Editing an antibody against an Lrp/AsnC family regulator

A proline set in a helix, flanked by small and mostly nonpolar side chains, marks this site on an Lrp/AsnC family transcriptional regulator from Salinarimonas soli. The binder is an antibody Fv with a heavy chain (HC) and a light chain (LC). All structures and effects here come from computational prediction, and real binding may differ.

Target: MEGGTARHMDAKDRALIGLLARDARQPVVGLARALGLSRSATQERLRRLEASGVIQGYTVRTRPGSQTLQAWLSITLRPGATCVQLVPAVLACPAVRICHSVAGPVDMMVLAQVGSVEELSALRERFAGLPGVAEVRTAPVLAVHAGA

Starting design: VH: QVQLVQSGAEVKKPGSSVKVSCKASGGTLRNSIVSWVRQAPGQGLEWMGWIYPLLRVENYAQKFQGRVIITADESSNTAYMELNSLKSEDTAVYYCAKSMDLYLDDDDGSGGLPFEIWGQGTMVTVSS VL: DIVLTQTPLSLPVSLGDQASISCRSSQSASPNNIFGVVHWYLQKPGQSPKLLIYKVSNRASGVPDRFSGSGSGTDFTLKISRVEAEDLGVYFCSQLTRYFRVTFGAGTKLELK

Computed backbone of the complex, before any changes:
Amino acid sequence: MEGGTARHMDAKDRALIGLLARDARQPVVGLARALGLSRSATQERLRRLEASGVIQGYTVRTRPGSQTLQAWLSITLRPGATCVQLVPAVLACPAVRICHSVAGPVDMMVLAQVGSVEELSALRERFAGLPGVAEVRTAPVLAVHAGA
Amino acid sequence: QVQLVQSGAEVKKPGSSVKVSCKASGGTLRNSIVSWVRQAPGQGLEWMGWIYPLLRVENYAQKFQGRVIITADESSNTAYMELNSLKSEDTAVYYCAKSMDLYLDDDDGSGGLPFEIWGQGTMVTVSS
Amino acid sequence: DIVLTQTPLSLPVSLGDQASISCRSSQSASPNNIFGVVHWYLQKPGQSPKLLIYKVSNRASGVPDRFSGSGSGTDFTLKISRVEAEDLGVYFCSQLTRYFRVTFGAGTKLELK
């Protein structure tokens, strides 16, 4: 019996999540074999991780549609403004895929997926026009080597 | 303590528009997300949209996109909701509600937008 | 988008009973903007809704400790340890959804048998 099942993941839980992150469609028998567990023990762990919200869902990776662009937008705030204040405005935009507060001279990094350069320019202008924003810089994604 | 007071009941004809006000006292609306939520007779709550006056940004439920306009006037500390092209199914009580402070530092970053303070509601009746 | 399913829709009780209301969030939406927390409101007859529980388990100011919230992931529960007459009304759950929008459950009417 692994400890911390009520509050913390154990090593087998983390391993299970790692296996699913690589291939969520693996059959349970394969997961169980990799973990050194019975099929039923593996199913119970999976069910628990889903019900508890450690696993919040599953998704697919798809090829982006033709003529879509990805770009990073870095946002720098004026003194007195905070990233938390901007979050509702940034996340309300459908183009936004990632929104992170970061340390350093830039305060917020946003990954956007848009349909055109014109749409990217409009998004930058929208963010630059928000009160408290000092600067928005865009960096179109040239290639994705890992991650997304 | 913040209180929200809404404008009085209205009776409207189909095809017309209504604009409901929501005035805050005991605090400013500037730093809060203000939402509009409606409830048809005998029905549940339906979120319509919000405004964040600090950033001058609004957001609408898909169902109401193009028909609803939510605004705020900081000088009068008042939010407004205008619903156009009224139909009989728009008959409802309309509430304004103020969110809790967005500066909650947790993993979801926003506190999930709970509606801390509600106005008294405004009955809008749409009939011929 | 995210759908909140409340069960039961009607919950008849006697005063002094324990009551339990469930709110289940759908996972089929592509939930980039889901924050995974549920809030609870009580609407008494003829009144505006009032916040009871926010962020799953935090009681709002003035809410008695007989109200408790729990849950995680997709499954959330509101419990009333001992129902009083002032607790009667309709309970709604809510959640932040995609694009920083909000959805409500359909409501659970807590009423006397």

Numbering runs sequentially along each chain, without an antibody numbering scheme. At the start, target Pro88 is surrounded by HC Ile33, Trp50, Tyr52 and Leu102 and by LC Phe100. Each trial is compared with the baseline, the best design so far.

Trial 1. HC L54E, LC Y99F and LC F100I are made together. HC Leu54 rests against target Gln85, LC Tyr99 against target Ala92 and Pro94, and LC Phe100 against target Pro88 and Leu91. The predicted effect is strongly negative, and the complex no longer has a reliable pose. The new charge, the missing hydroxyl or the loss of a ring beside the proline could each be responsible.

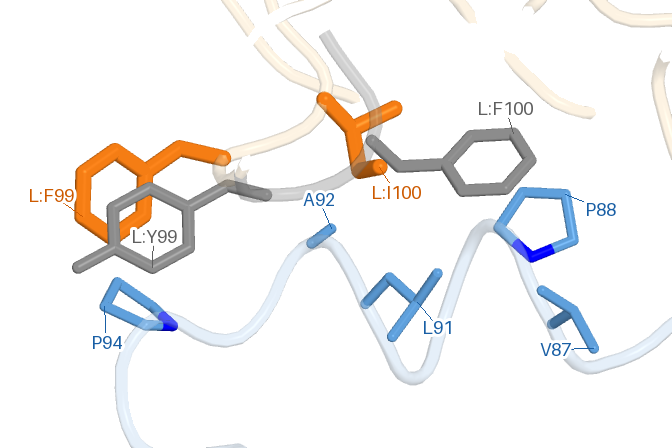
LC Y99F and F100I near target Pro88, Leu91, Ala92 and Pro94, with old side chains gray, new ones orange and target residues blue. These views use one predicted model apiece and draw its polar contacts as dashes; the discussion ignores those that don't recur across predictions.

Trial 2. LC Y99V changes only the CDR-L3 tyrosine that covers target Ala92 and Pro94. The calculation heavily disfavors it and cannot place the antibody with confidence. Aromatic rings often pack well against proline, and valine is probably too short to do that job.

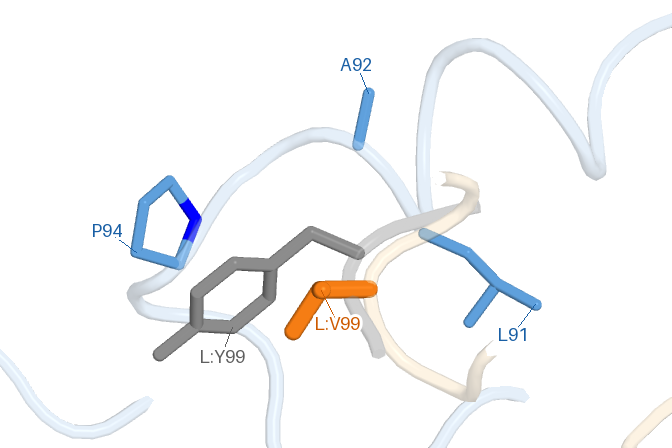
LC Y99V overlaid on the baseline pose, with target Leu91, Ala92 and Pro94.

Trial 3. HC G111V replaces a CDR-H3 glycine that has no consistent contact with the target. The variant is superior by the score and becomes the baseline. Val111 makes no consistent contact here either, so direct packing does not explain the gain. Valine allows fewer backbone conformations than glycine and may steady this long loop.

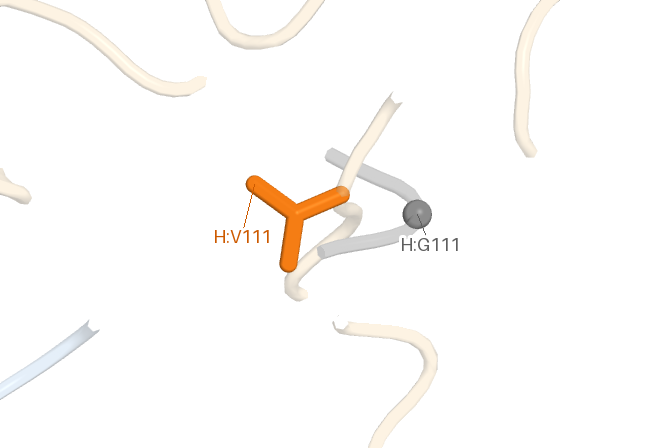
HC G111V, with no target residue near enough to draw.

Trial 4. HC V57T alters a CDR-H2 valine that sits against target Ala89. The result is far inferior by the score, with no dependable pose. Threonine has nearly the shape of valine but trades a methyl for a hydroxyl, which may be costly to bury against an alanine side chain that cannot hydrogen bond.

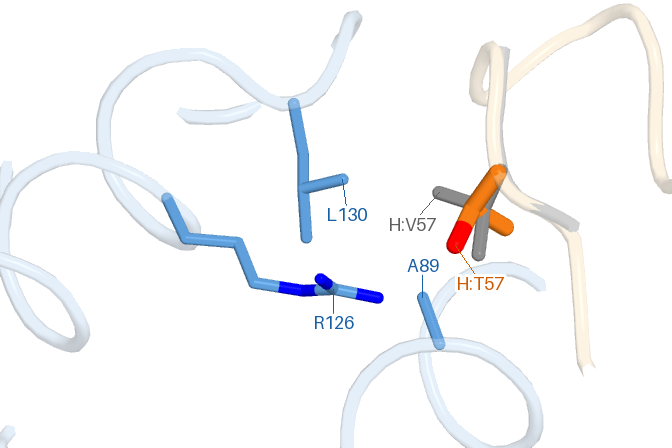
HC V57T overlaid on the baseline pose, with target Ala89, Arg126 and Leu130.

Trial 5. HC L104S shortens a CDR-H3 leucine that, in the current baseline, packs against target Val84. The predicted effect is neutral, and the edit is not kept. Ser104 has no lasting contact with the target, which suggests that the leucine's packing contributes little.

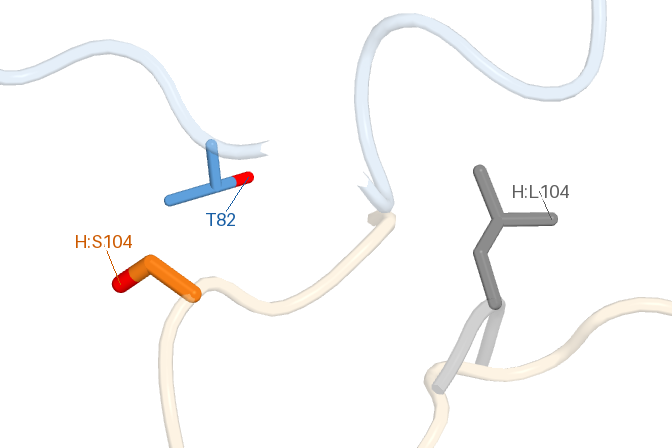
HC L104S near target Thr82, with the earlier binder overlaid on the new pose.

Trial 6. HC I33Y enlarges the CDR-H1 residue that touches target Pro88. This edit is strongly disfavored by the calculation, and no convincing pose emerges. Although a ring can suit proline, several binder side chains already crowd this one, and there is probably no room for tyrosine.

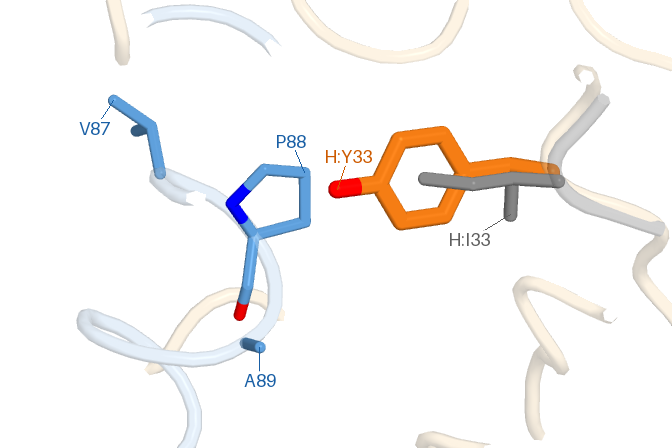
HC I33Y overlaid on the baseline pose, with target Val87, Pro88 and Ala89.

Trial 7. LC N32S changes a CDR-L1 asparagine with no regular target contact. The score shows essentially no difference, so the baseline stands. Serine also stays clear of the target, as fits an exchange of small polar residues outside the interface.

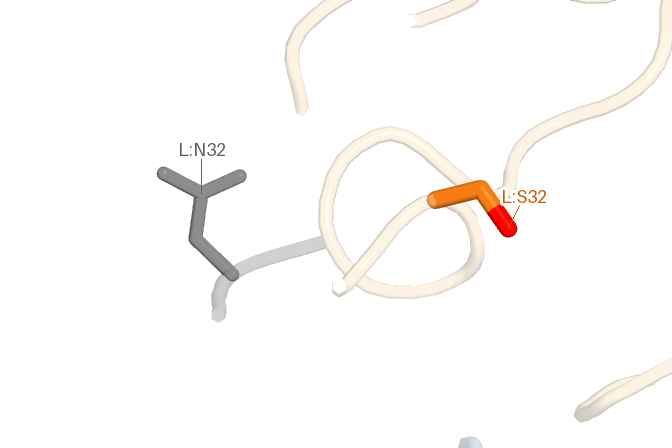
LC N32S, with the earlier binder overlaid on the new pose and no target residue in range.

Trial 8. HC N59W puts the largest side chain in place of a CDR-H2 asparagine that only grazes target Ala92. The predicted effect is large and negative, leaving the placement of the antibody uncertain. A light contact need not mean spare room, and tryptophan may collide with the target helix or neighboring binder residues.

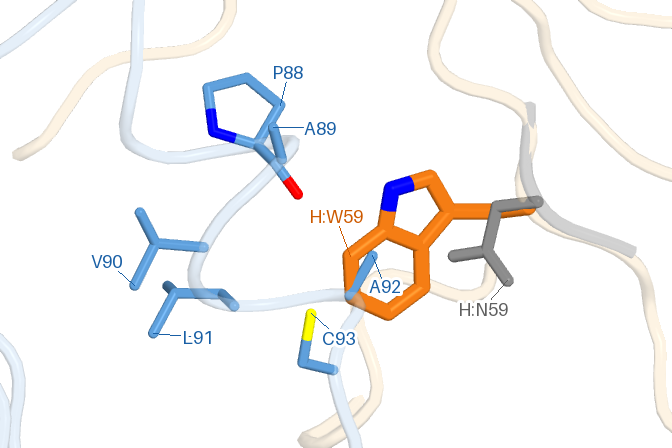
HC N59W overlaid on the baseline pose, beside target Pro88 through Cys93.

Trial 9. HC R56W replaces a CDR-H2 arginine that brushes target Pro131. By the score the variant is much inferior, and it yields no trustworthy pose. So faint a contact does not explain this. The loop may need a flexible, water-compatible side chain here.

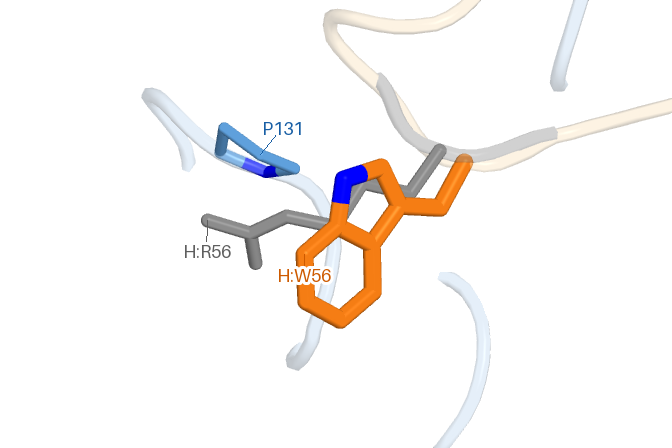
HC R56W overlaid on the baseline pose, with target Pro131.

Trial 10. HC E58P edits a glutamate that does not reliably reach the target. The calculation disfavors it by a wide margin and finds no settled pose. Proline removes a backbone NH and restricts the chain, so it may distort CDR-H2 next to HC Val57.

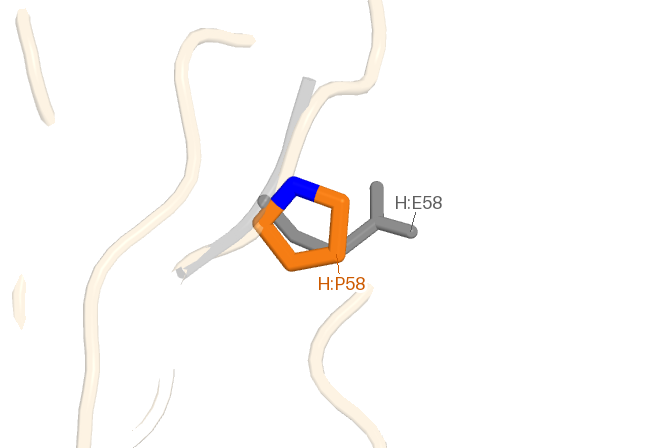
HC E58P overlaid on the baseline pose, with no target residue close by.

Trial 11. HC N59P returns to the asparagine at the edge of target Ala92. Its predicted effect is sharply negative, again without a credible pose. Since both tryptophan and proline fare badly, asparagine may help maintain the local shape of CDR-H2 in a way that neither can.

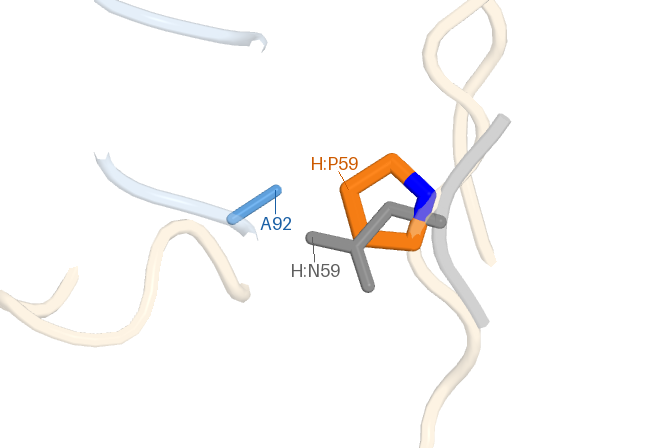
HC N59P overlaid on the baseline pose, with target Ala92.

Trial 12. HC L55M replaces a CDR-H2 leucine that now only lightly touches target Gln85, Leu86, Ala89, Leu130 and Pro131. The calculation favors the edit, and it joins HC G111V in the baseline. Met55 packs properly against target Gln85, Leu86, Ala89 and Leu130, probably because its longer, unbranched chain fits between them more easily. Elsewhere, HC Tyr52 gains a hydrogen bond to the backbone of target Gln85. LC Ser28 also packs against target Gln56 and hydrogen bonds to its backbone.

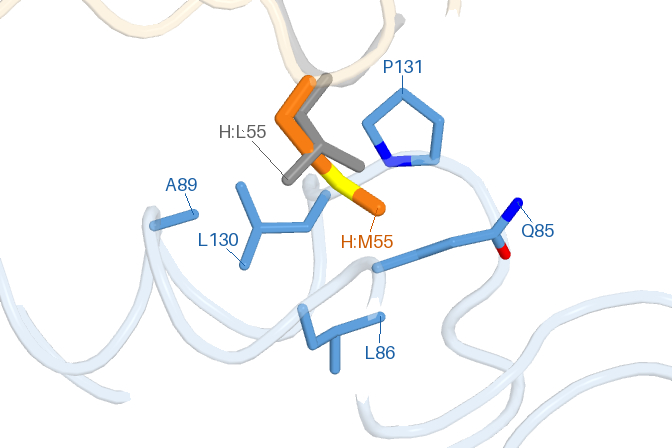
HC L55M with target Gln85, Leu86, Ala89, Leu130 and Pro131.

Trial 13. HC V57T is combined with LC A29L and LC S30P. HC Val57 lies against target Ala89, LC Ala29 has no stable contact, and LC Ser30 skims target Gln56. The combination is inferior by the score and is dropped. Thr57 still packs on target Ala89, while Leu29 grazes target Gln56 and Pro30 packs against it, but LC Ser28 loses its hydrogen bond. Trial 4 makes threonine a suspect, although the LC edits may share the cost.

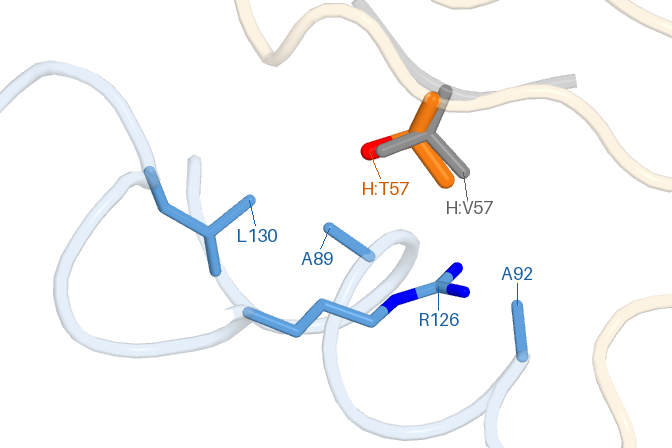
HC V57T with target Ala89, Ala92, Arg126 and Leu130.

Trial 14. HC Y103S and HC D108P accompany LC S30P. HC Tyr103, which touched target Gln85 at the start, now has no persistent contact, nor does HC Asp108, while LC Ser30 skims target Gln56. The predicted effect is positive, and all three edits are kept. Ser103 just reaches target Gln85, and neither proline keeps in touch with the target. HC Leu102 gains packing on target Val84, while HC Leu54 loses its packing on target Gln85. The loops may be settling into a better shape, but no single edit can be credited.

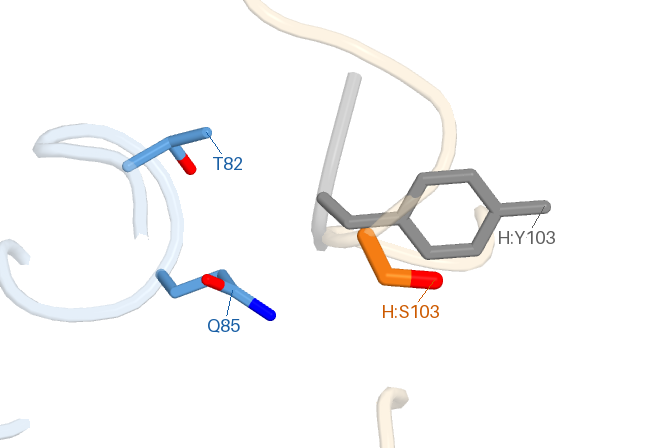
HC Y103S with target Thr82 and Gln85.

The design from trial 14 is the best overall, carrying HC L55M, Y103S, D108P and G111V with LC S30P. It is far superior to the start by the score, though its predicted interface is only moderately confident.

Final design: VH: QVQLVQSGAEVKKPGSSVKVSCKASGGTLRNSIVSWVRQAPGQGLEWMGWIYPLMRVENYAQKFQGRVIITADESSNTAYMELNSLKSEDTAVYYCAKSMDLSLDDDPGSVGLPFEIWGQGTMVTVSS VL: DIVLTQTPLSLPVSLGDQASISCRSSQSAPPNNIFGVVHWYLQKPGQSPKLLIYKVSNRASGVPDRFSGSGSGTDFTLKISRVEAEDLGVYFCSQLTRYFRVTFGAGTKLELK

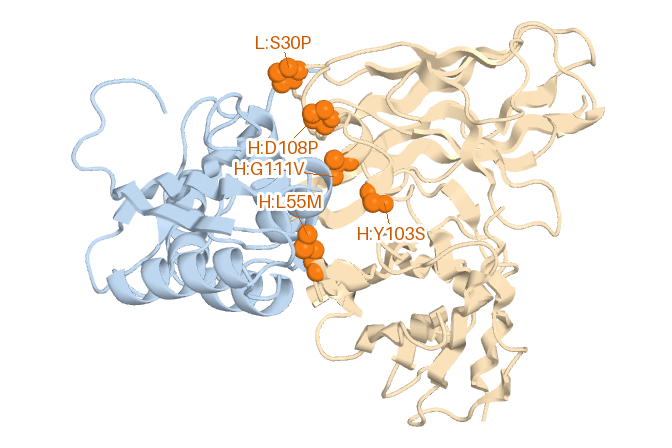
The final complex, with the target pale blue, the binder pale orange and side chains that differ from the start as orange spheres.

The predictions favor a close, largely nonpolar fit along the target helix from Val84 to Ala92. Target Pro88 is held by compact HC Ile33 and aromatic HC Tyr52 and LC Phe100, with Tyr52 also hydrogen bonding to the backbone of target Gln85. Rings cover the far end: LC Phe35 and Phe100 on target Leu91, HC Trp50 on Ala92, and LC Tyr99 on Pro94. Target Ala89 suits nonpolar HC Val57, and flexible HC Met55 reaches from the helix to target Leu130 and Pro131. In the final model, aliphatic HC Leu102 and Val111 cover target Val84, and Val111 also meets Val87.

The calculations argue against tyrosine at HC 33, valine at LC 99, a hydroxyl at HC 57, tryptophan at HC 56 or 59, and proline at HC 58 or 59. They are more tolerant of the edits tried in CDR-H3. LC Arg98 remains near target Arg97, a potentially unfavorable pairing of like charges that no trial tests.